The starting design was a 67-residue helical minibinder set against the gamma subunit of dissimilatory sulfite reductase from Lawsonia intracellularis.

Target: MAEVIYKGKNFEVDEDGFLLNFENWGPEWVDYVKESEGISEVTDAHRKIIEFLQDYYKKNGIAPMVRIISKNTGYKLKEIYEFFPSGPGKGACRMAGLPKPTGCV

Starting design: SPEEEEDFKALMEIFADWLKKQGLELYKQSESELYKLYVEWWKEQAISPGEFEKIWRYVLKKWKKNQ

A model of the two together, with the target as the first chain:
């Protein structure tokens, strides 16, 4: 367990940098992840994907597959990876304040 | 389906770009090394695994054609 201090706010994170307590999610967390990922601007496209992820996780208890993100938001797969260079997990789910998704084979 | 195949093509290209950022080329890997790299890439996607096998089969099919 570690902590991130950003613009005077303290965030508890797991060992991979994912937010531990969603009640602390907000604009400062989004801005922190934007800067840590080298994203120049959080656009309406980013926000649409984040909102979808949060809604989906709330209803299903797991993160969606990227094809589900694409189908439901209308963004192409390559666009989603352009918006979130670290991908839907480390990039998008982390910015959305969701716990580290479990990849399983 | 044609939509599914188009998506798998896009994901393979994303995987190939991820490999290139590490100095690796998809078609120059052995099958066993390619699978290990695919698993590593997939873990970074951190998304439900429902299509893991289907995407791998697509990648492997294209890799075999290039051999």
């Amino acid at each position: 367990m570690a902590e991130v201090i950003y613009k005077g706010k303290n965030f508890e994170v797991d060992e991979d940098g994912f937010l531990l307590n969603f009640e602390n999610w907000g604009p400062e967390w989004v801005d922190y992840v934007k800067e840590s990922e080298g994203i120049s601007e959080v656009t309406d496209a980013h926000r649409k994907i984040i909102e979808f992820l949060q809604d989906y996780y709330k209803k299903n208890g797991i993160a969606p597959m990227v094809r589900i993100i694409s189908k439901n938001t209308g963004y192409k797969l390559k666009e989603i990876y352009e918006f979130f260079p670290s991908g839907p997990g480390k990039g998008a789910c982390r910015m959305a304040g969701l716990p580290k998704p479990t990849g399983c084979v | 389906s044609p939509e599914e195949e188009e998506d798998f093509k896009a994901l393979m290209e994303i995987f190939a770009d991820w490999l290139k950022k590490q100095g690796l080329e998809l078609y120059k890997q052995s099958e066993s090394e390619l699978y290990k790299l695919y698993v590593e890439w997939w873990k970074e996607q951190a998304i439900s695994p429902g299509e893991f096998e289907k995407i791998w089969r697509y990648v492997l099919k294209k890799w075999k054609k290039n051999q």

The binder's first helix lay across the target's helical residues R67, L77, K78 and Y81. Its A10, L11 and I14 supplied nonpolar contacts, while D7 and E13 formed salt bridges with target R67 and K78, respectively. Binder Q45, on the second helix, hydrogen-bonded to target Y81 and G89. The following loop reached the target's M65, V66, P88 and C-terminal tail, and its E51 made another salt bridge to R67. Below, residues numbered up to 52 are the binder's, and those from 63 onward are the target's.

All structures and binding effects here were computed, not measured, and may be mistaken.

The first variant combined D7G with E44D, and predicted affinity decreased sharply. No reliable pose emerged. Glycine removed the carboxylate that had paired with target R67, while E44 had only grazed S86, G89 and K90. The two swaps' shares of the loss could not be separated here.

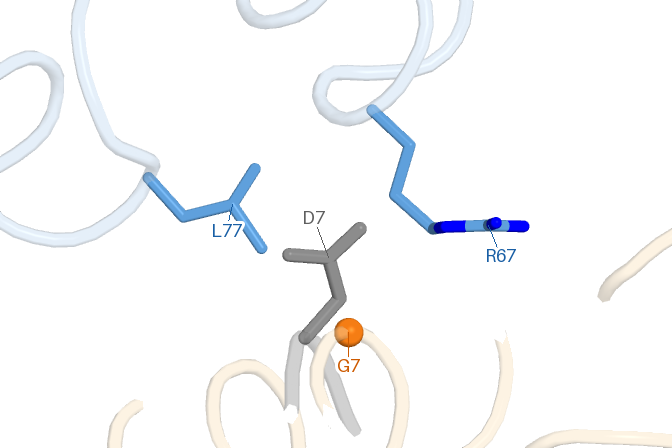
D7G beside target R67 and L77, with the old side chain in gray, the new in orange and target residues in blue. Here and below, any dashes link polar atoms that lie close in one sampled model; a bond that most other predictions lack is treated as absent in the text.

E51F also brought a large decrease in predicted affinity. The loop glutamate had rested against target M65 and paired with R67, whereas the phenylalanine variant could not be placed with confidence. An aromatic ring might suit methionine, but it cannot replace a charge pair, a likely source of the loss.

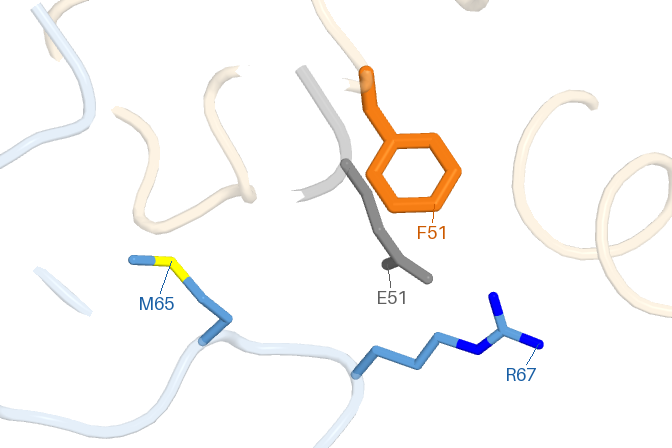
E51F with target M65 and R67.

With D7G alone, predicted affinity decreased. Glycine gave up the salt bridge to target R67 and barely reached L77, while the binder's A10 lost K78 and L11 lost L77. Glycine's flexibility may also have loosened the helix. The milder loss suggested that E44D had added to the damage in the earlier pair.

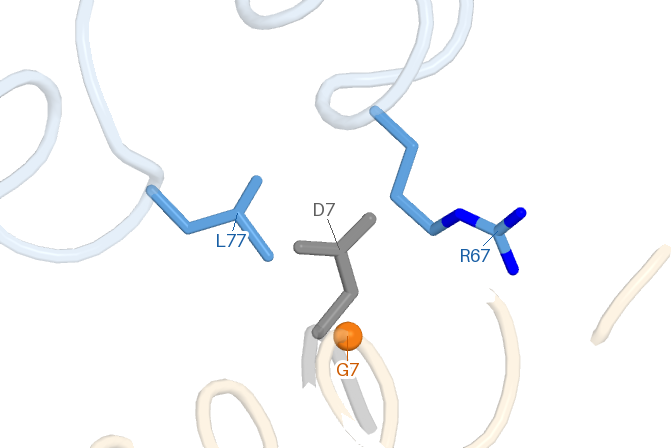
D7G with target R67 and L77.

Together, E4N, D7W, A10G and I47L decreased predicted affinity. N4 hydrogen-bonded to target R67, and W7 covered V66, R67 and L77, but without aspartate's salt bridge. G10 scarcely touched the target, and L47 kept only V66 of isoleucine's three partners. Binder E13 and I14 also stopped packing on K78. The new contacts apparently did not offset these scattered losses.

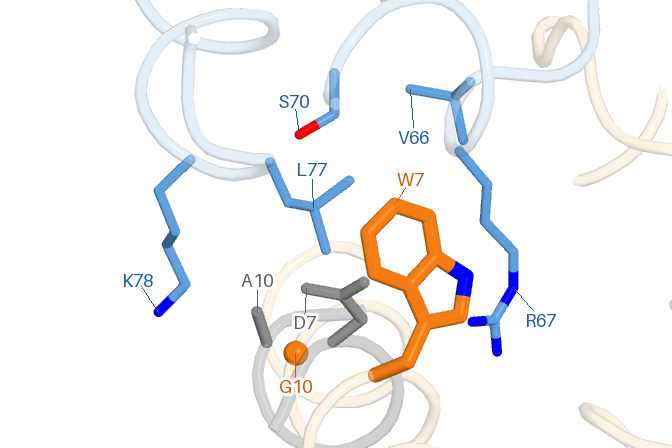
D7W and A10G among target V66, R67, S70, L77 and K78.

Predicted affinity decreased steeply with F8H and I14T, leaving no dependable pose. F8 had only brushed target R67, but I14 had sat against K78 and Y81. Both swaps made the first helix more polar, and either could have weakened its packing against the target or within the binder.

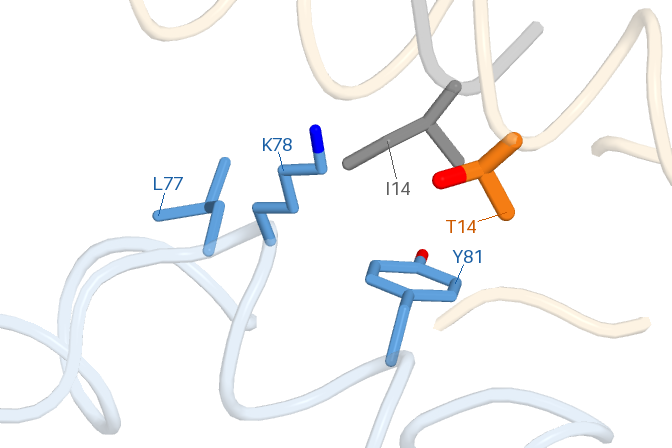
I14T near target L77, K78 and Y81.

Pairing D7H with F52L likewise produced a large decrease in predicted affinity. The model found no convincing placement. Histidine lacked the negative charge that D7 had offered target R67. F52, on the third helix, had no steady target contact, so any effect of its swap may have come through the binder's fold.

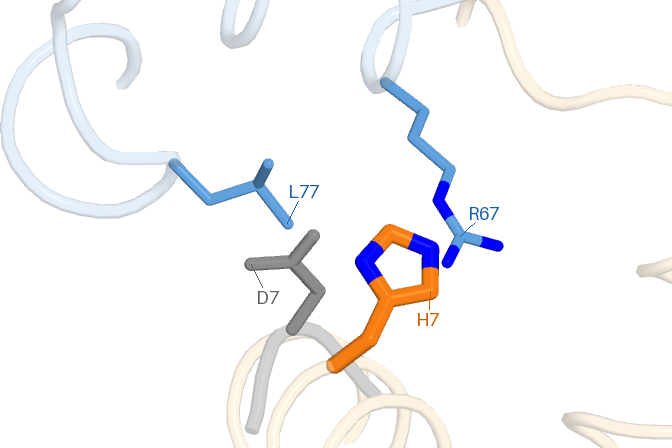
D7H with target R67 and L77.

The variant carrying L11E, A46L, E51A and F52V showed decreased predicted affinity. Where A46 had packed only on target P101, leucine added M65, V66, P88 and G89, plus a backbone hydrogen bond to V66. However, A51 lost the salt bridge to R67, and E11 lost its R67 contact while putting a charge beside nonpolar L77. Position 52 still had no steady partner. These costs may have outweighed the broader loop contact.

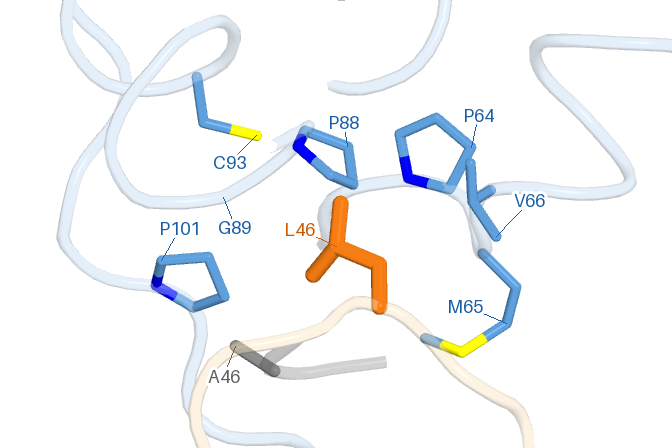
A46L amid target P64, M65, V66, P88, G89, C93 and P101, with the old binder laid onto the new pose.

A46Y left predicted affinity essentially unchanged and was not retained. Tyrosine kept target P101, added M65, P88, G89 and C93, and made a backbone hydrogen bond to V66, while binder E51 lost its packing on M65. There was evidently room for a large side chain, but touching more of the target brought no net gain.

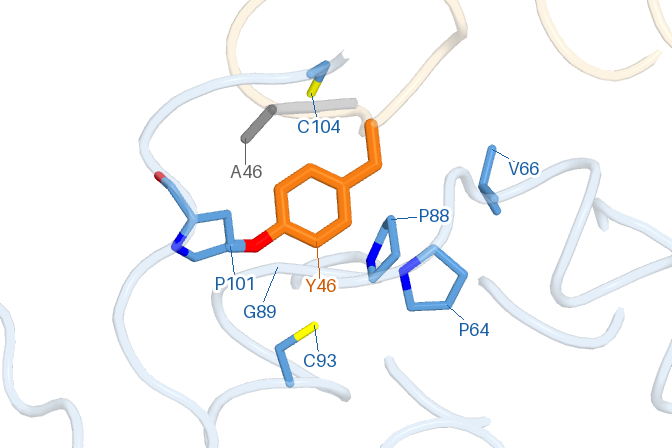
A46Y amid target P64, V66, P88, G89, C93, P101 and C104, with the old binder laid onto the new pose.

E3D, E4R, L11V and A46G together decreased predicted affinity greatly. No trustworthy pose remained to inspect. Both glutamates had been marginal neighbors of target R67, which an arginine at position 4 might repel. Valine shortened the side chain that had met R67 and L77, and glycine removed the methyl group beside P101. Any of these could have contributed.

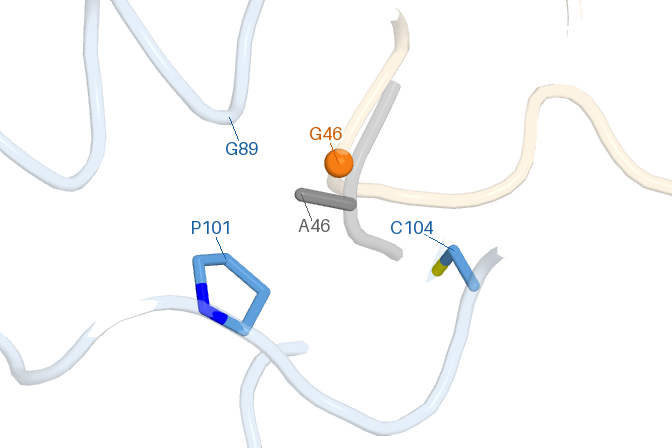
A46G near target G89, P101 and C104.

With L26F, Q45T, S48N and P49S, predicted affinity increased, and this variant became the working design. T45 gave up glutamine's contacts with target Y81 but kept the backbone hydrogen bond to G89 and settled against G87. N48 traded packing on M65 for a hydrogen bond to the backbone of A63. S49 kept C104 but lost V105, and position 26 remained without a steady target contact.

Elsewhere, binder L11 gained Y81, F8 gained R67 and W42 gained C104, while A46 left P101. Small polar side chains suit the exposed backbone of target loops and may have helped the whole binder reseat, although no one swap could be credited.

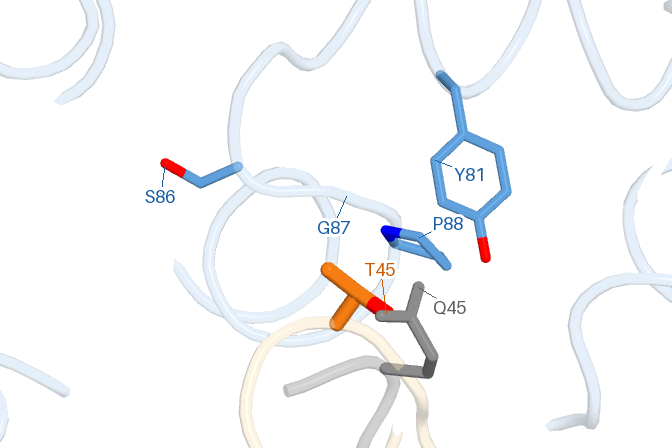
Q45T with target Y81, S86, G87 and P88.

E13Q decreased predicted affinity relative to this new working design. Glutamate had both packed against target K78 and formed a salt bridge with it, whereas glutamine held no steady contact. Binder W42 also lost C104. Because the two side chains are nearly the same size, the comparison pointed to the value of the charge.

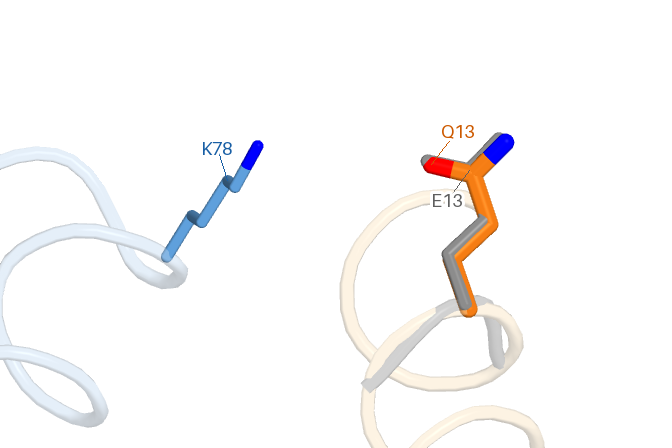
E13Q opposite target K78.

Predicted affinity increased with K43R and E44A, and both were carried forward. K43 had barely reached target C104, but arginine packed on the terminal V105 and hydrogen-bonded to its backbone. Binder W42 shifted from C104 to V105, F52 joined it, and E3 gained a salt bridge to K71. A44 stayed peripheral, as glutamate had been. Arginine's reach and multiple hydrogen-bond donors offered a plausible explanation, though it was not tested alone.

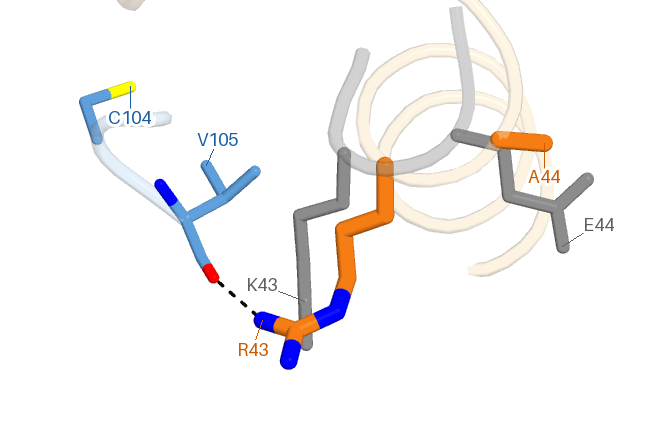
K43R and E44A with target C104 and V105.

D7A caused a large decrease in predicted affinity. Alanine still touched target R67 but lost the salt bridge and the packing on L77, and binder E3 lost its pairing with K71. Since alanine favors helices, this implicated aspartate's missing interactions more than helix stability, consistent with the earlier swaps at this position.

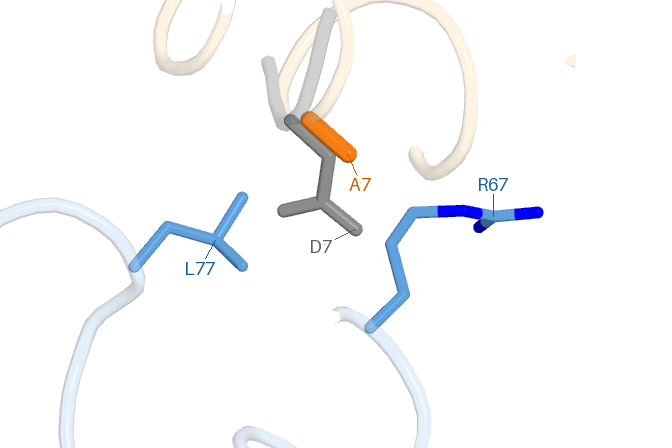
D7A with target R67 and L77.

Combining R43K, I47Y, N48T and S49A decreased predicted affinity. K43 no longer held target V105, binder W42 lost it too, and T48 lacked asparagine's hydrogen bond to A63. In the working design, I47 had lain among A63, P64, P88, C93 and P101; tyrosine kept only P88, reaching instead to V66 and hydrogen-bonding to Y81. A49 added a backbone hydrogen bond to G103. The new bonds seemingly did not compensate for those surrendered.

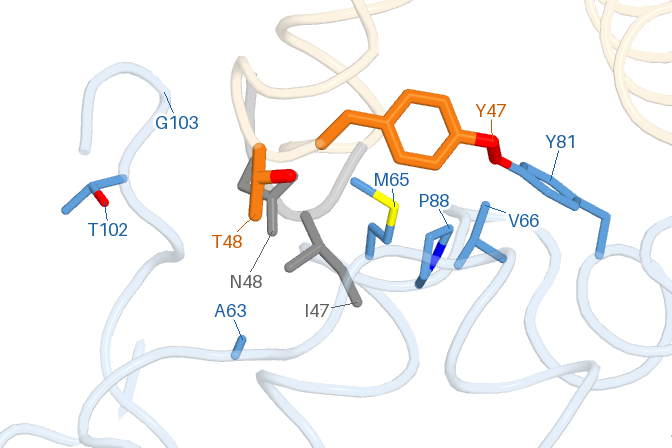
I47Y and N48T among target A63, M65, V66, Y81, P88, T102 and G103.

For I14K, predicted affinity decreased drastically, and the pose became uncertain. Isoleucine had fitted against target L77, K78 and Y81. Lysine would bring a positive charge into this largely nonpolar contact, next to another lysine. Along with the earlier threonine variant, this suggested a need for a hydrophobic side chain.

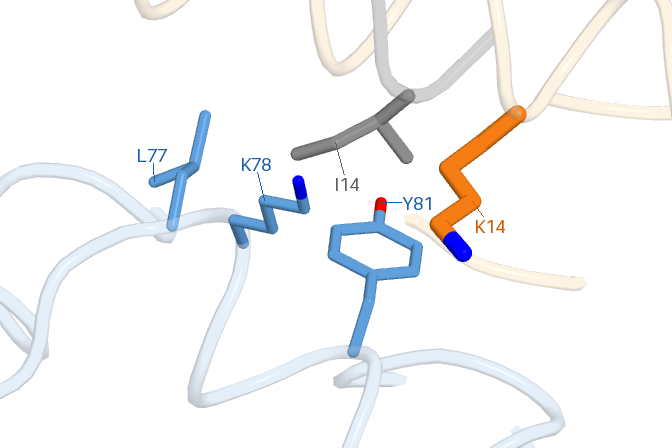
I14K with target L77, K78 and Y81.

A10E with T45S gave a decrease in predicted affinity. E10 kept target L77, added packing on K78 and hydrogen-bonded to its backbone. S45 retained the G89 backbone bond but exchanged S86 and G87 for Y81. Binder N48 and S49 also gained contacts, so the contacts alone did not readily explain the decline.

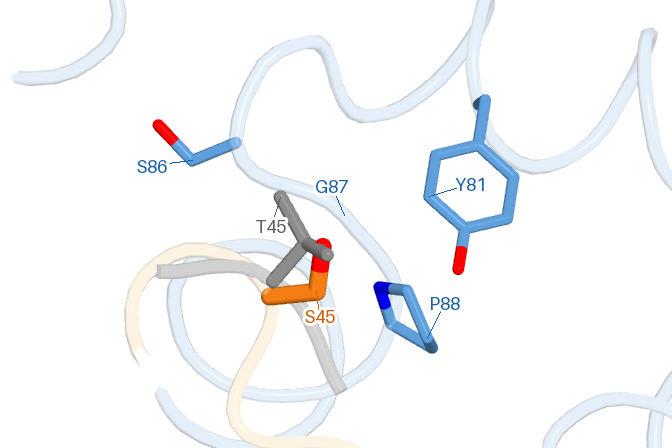
T45S with target Y81, S86, G87 and P88.

Predicted affinity held about level with E4D, which was not kept. Aspartate formed a salt bridge with target R67, which glutamate had only skimmed. With binder D7 and E51 already paired to that arginine, another acid may have had little to add.

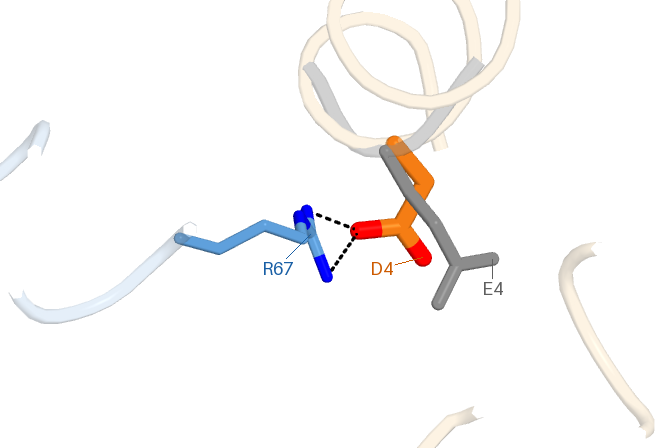
E4D beside target R67.

I47T increased predicted affinity and was adopted. Threonine kept target A63 and P88, gave up packing on P64, C93 and P101, and hydrogen-bonded to the backbone of P64. Binder A10 also regained K78. Threonine is branched like isoleucine but smaller, and its hydroxyl probably suited the exposed backbone better than extra hydrocarbon did.

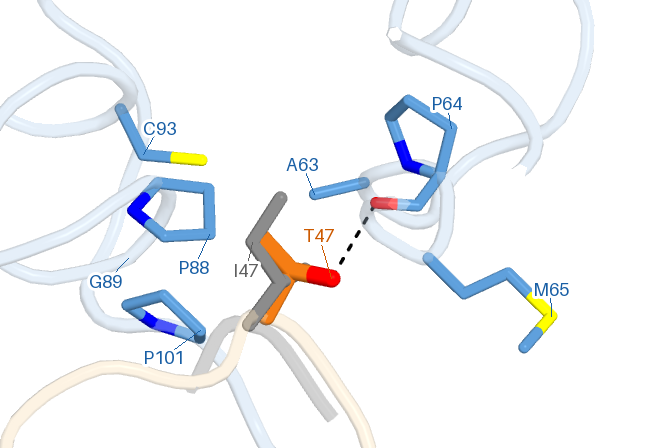
I47T amid target A63, P64, M65, P88, G89, C93 and P101.

That variant was the best overall, with a confidently modelled interface and a large increase in predicted affinity over the start. It carried L26F, K43R, E44A, Q45T, I47T, S48N and P49S.

Final design: SPEEEEDFKALMEIFADWLKKQGLEFYKQSESELYKLYVEWWRATATNSGEFEKIWRYVLKKWKKNQ

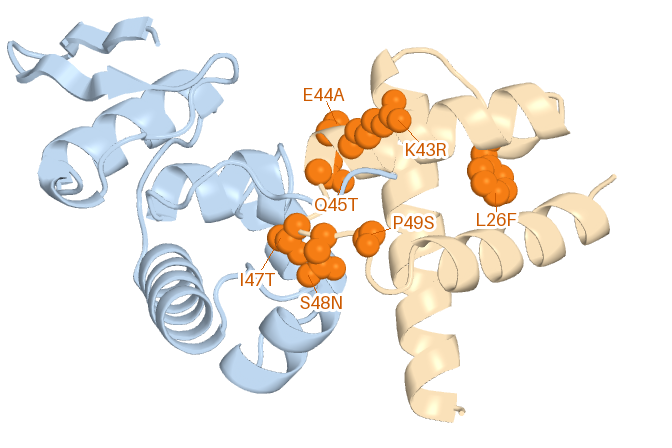
The final complex, with the target in pale blue, the binder in pale orange and side chains that differ from the start as orange spheres.

For this target, the predictions favor acidic binder residues at 7 and 51 facing R67, and at 13 facing K78. Between these charges, they favor the nonpolar A10, L11 and I14 against the target's L77, K78 and Y81 patch. The target's loops appear to want compact polar partners: binder T47 bonding to the P64 backbone, N48 to that of A63, and T45 lying against S86 and G87 with its backbone bonded to G89. At the tail, the favored arrangement has binder R43, W42 and F52 gathered around target V105. Support is firmest for positions 7, 13, 14, 47 and 51, where swaps were tested singly.

The predictions argue against removing any of the three acids or putting charged or polar residues into the nonpolar patch. They give no reason to add bulk at 46 or another salt bridge at 4 merely to make more contacts.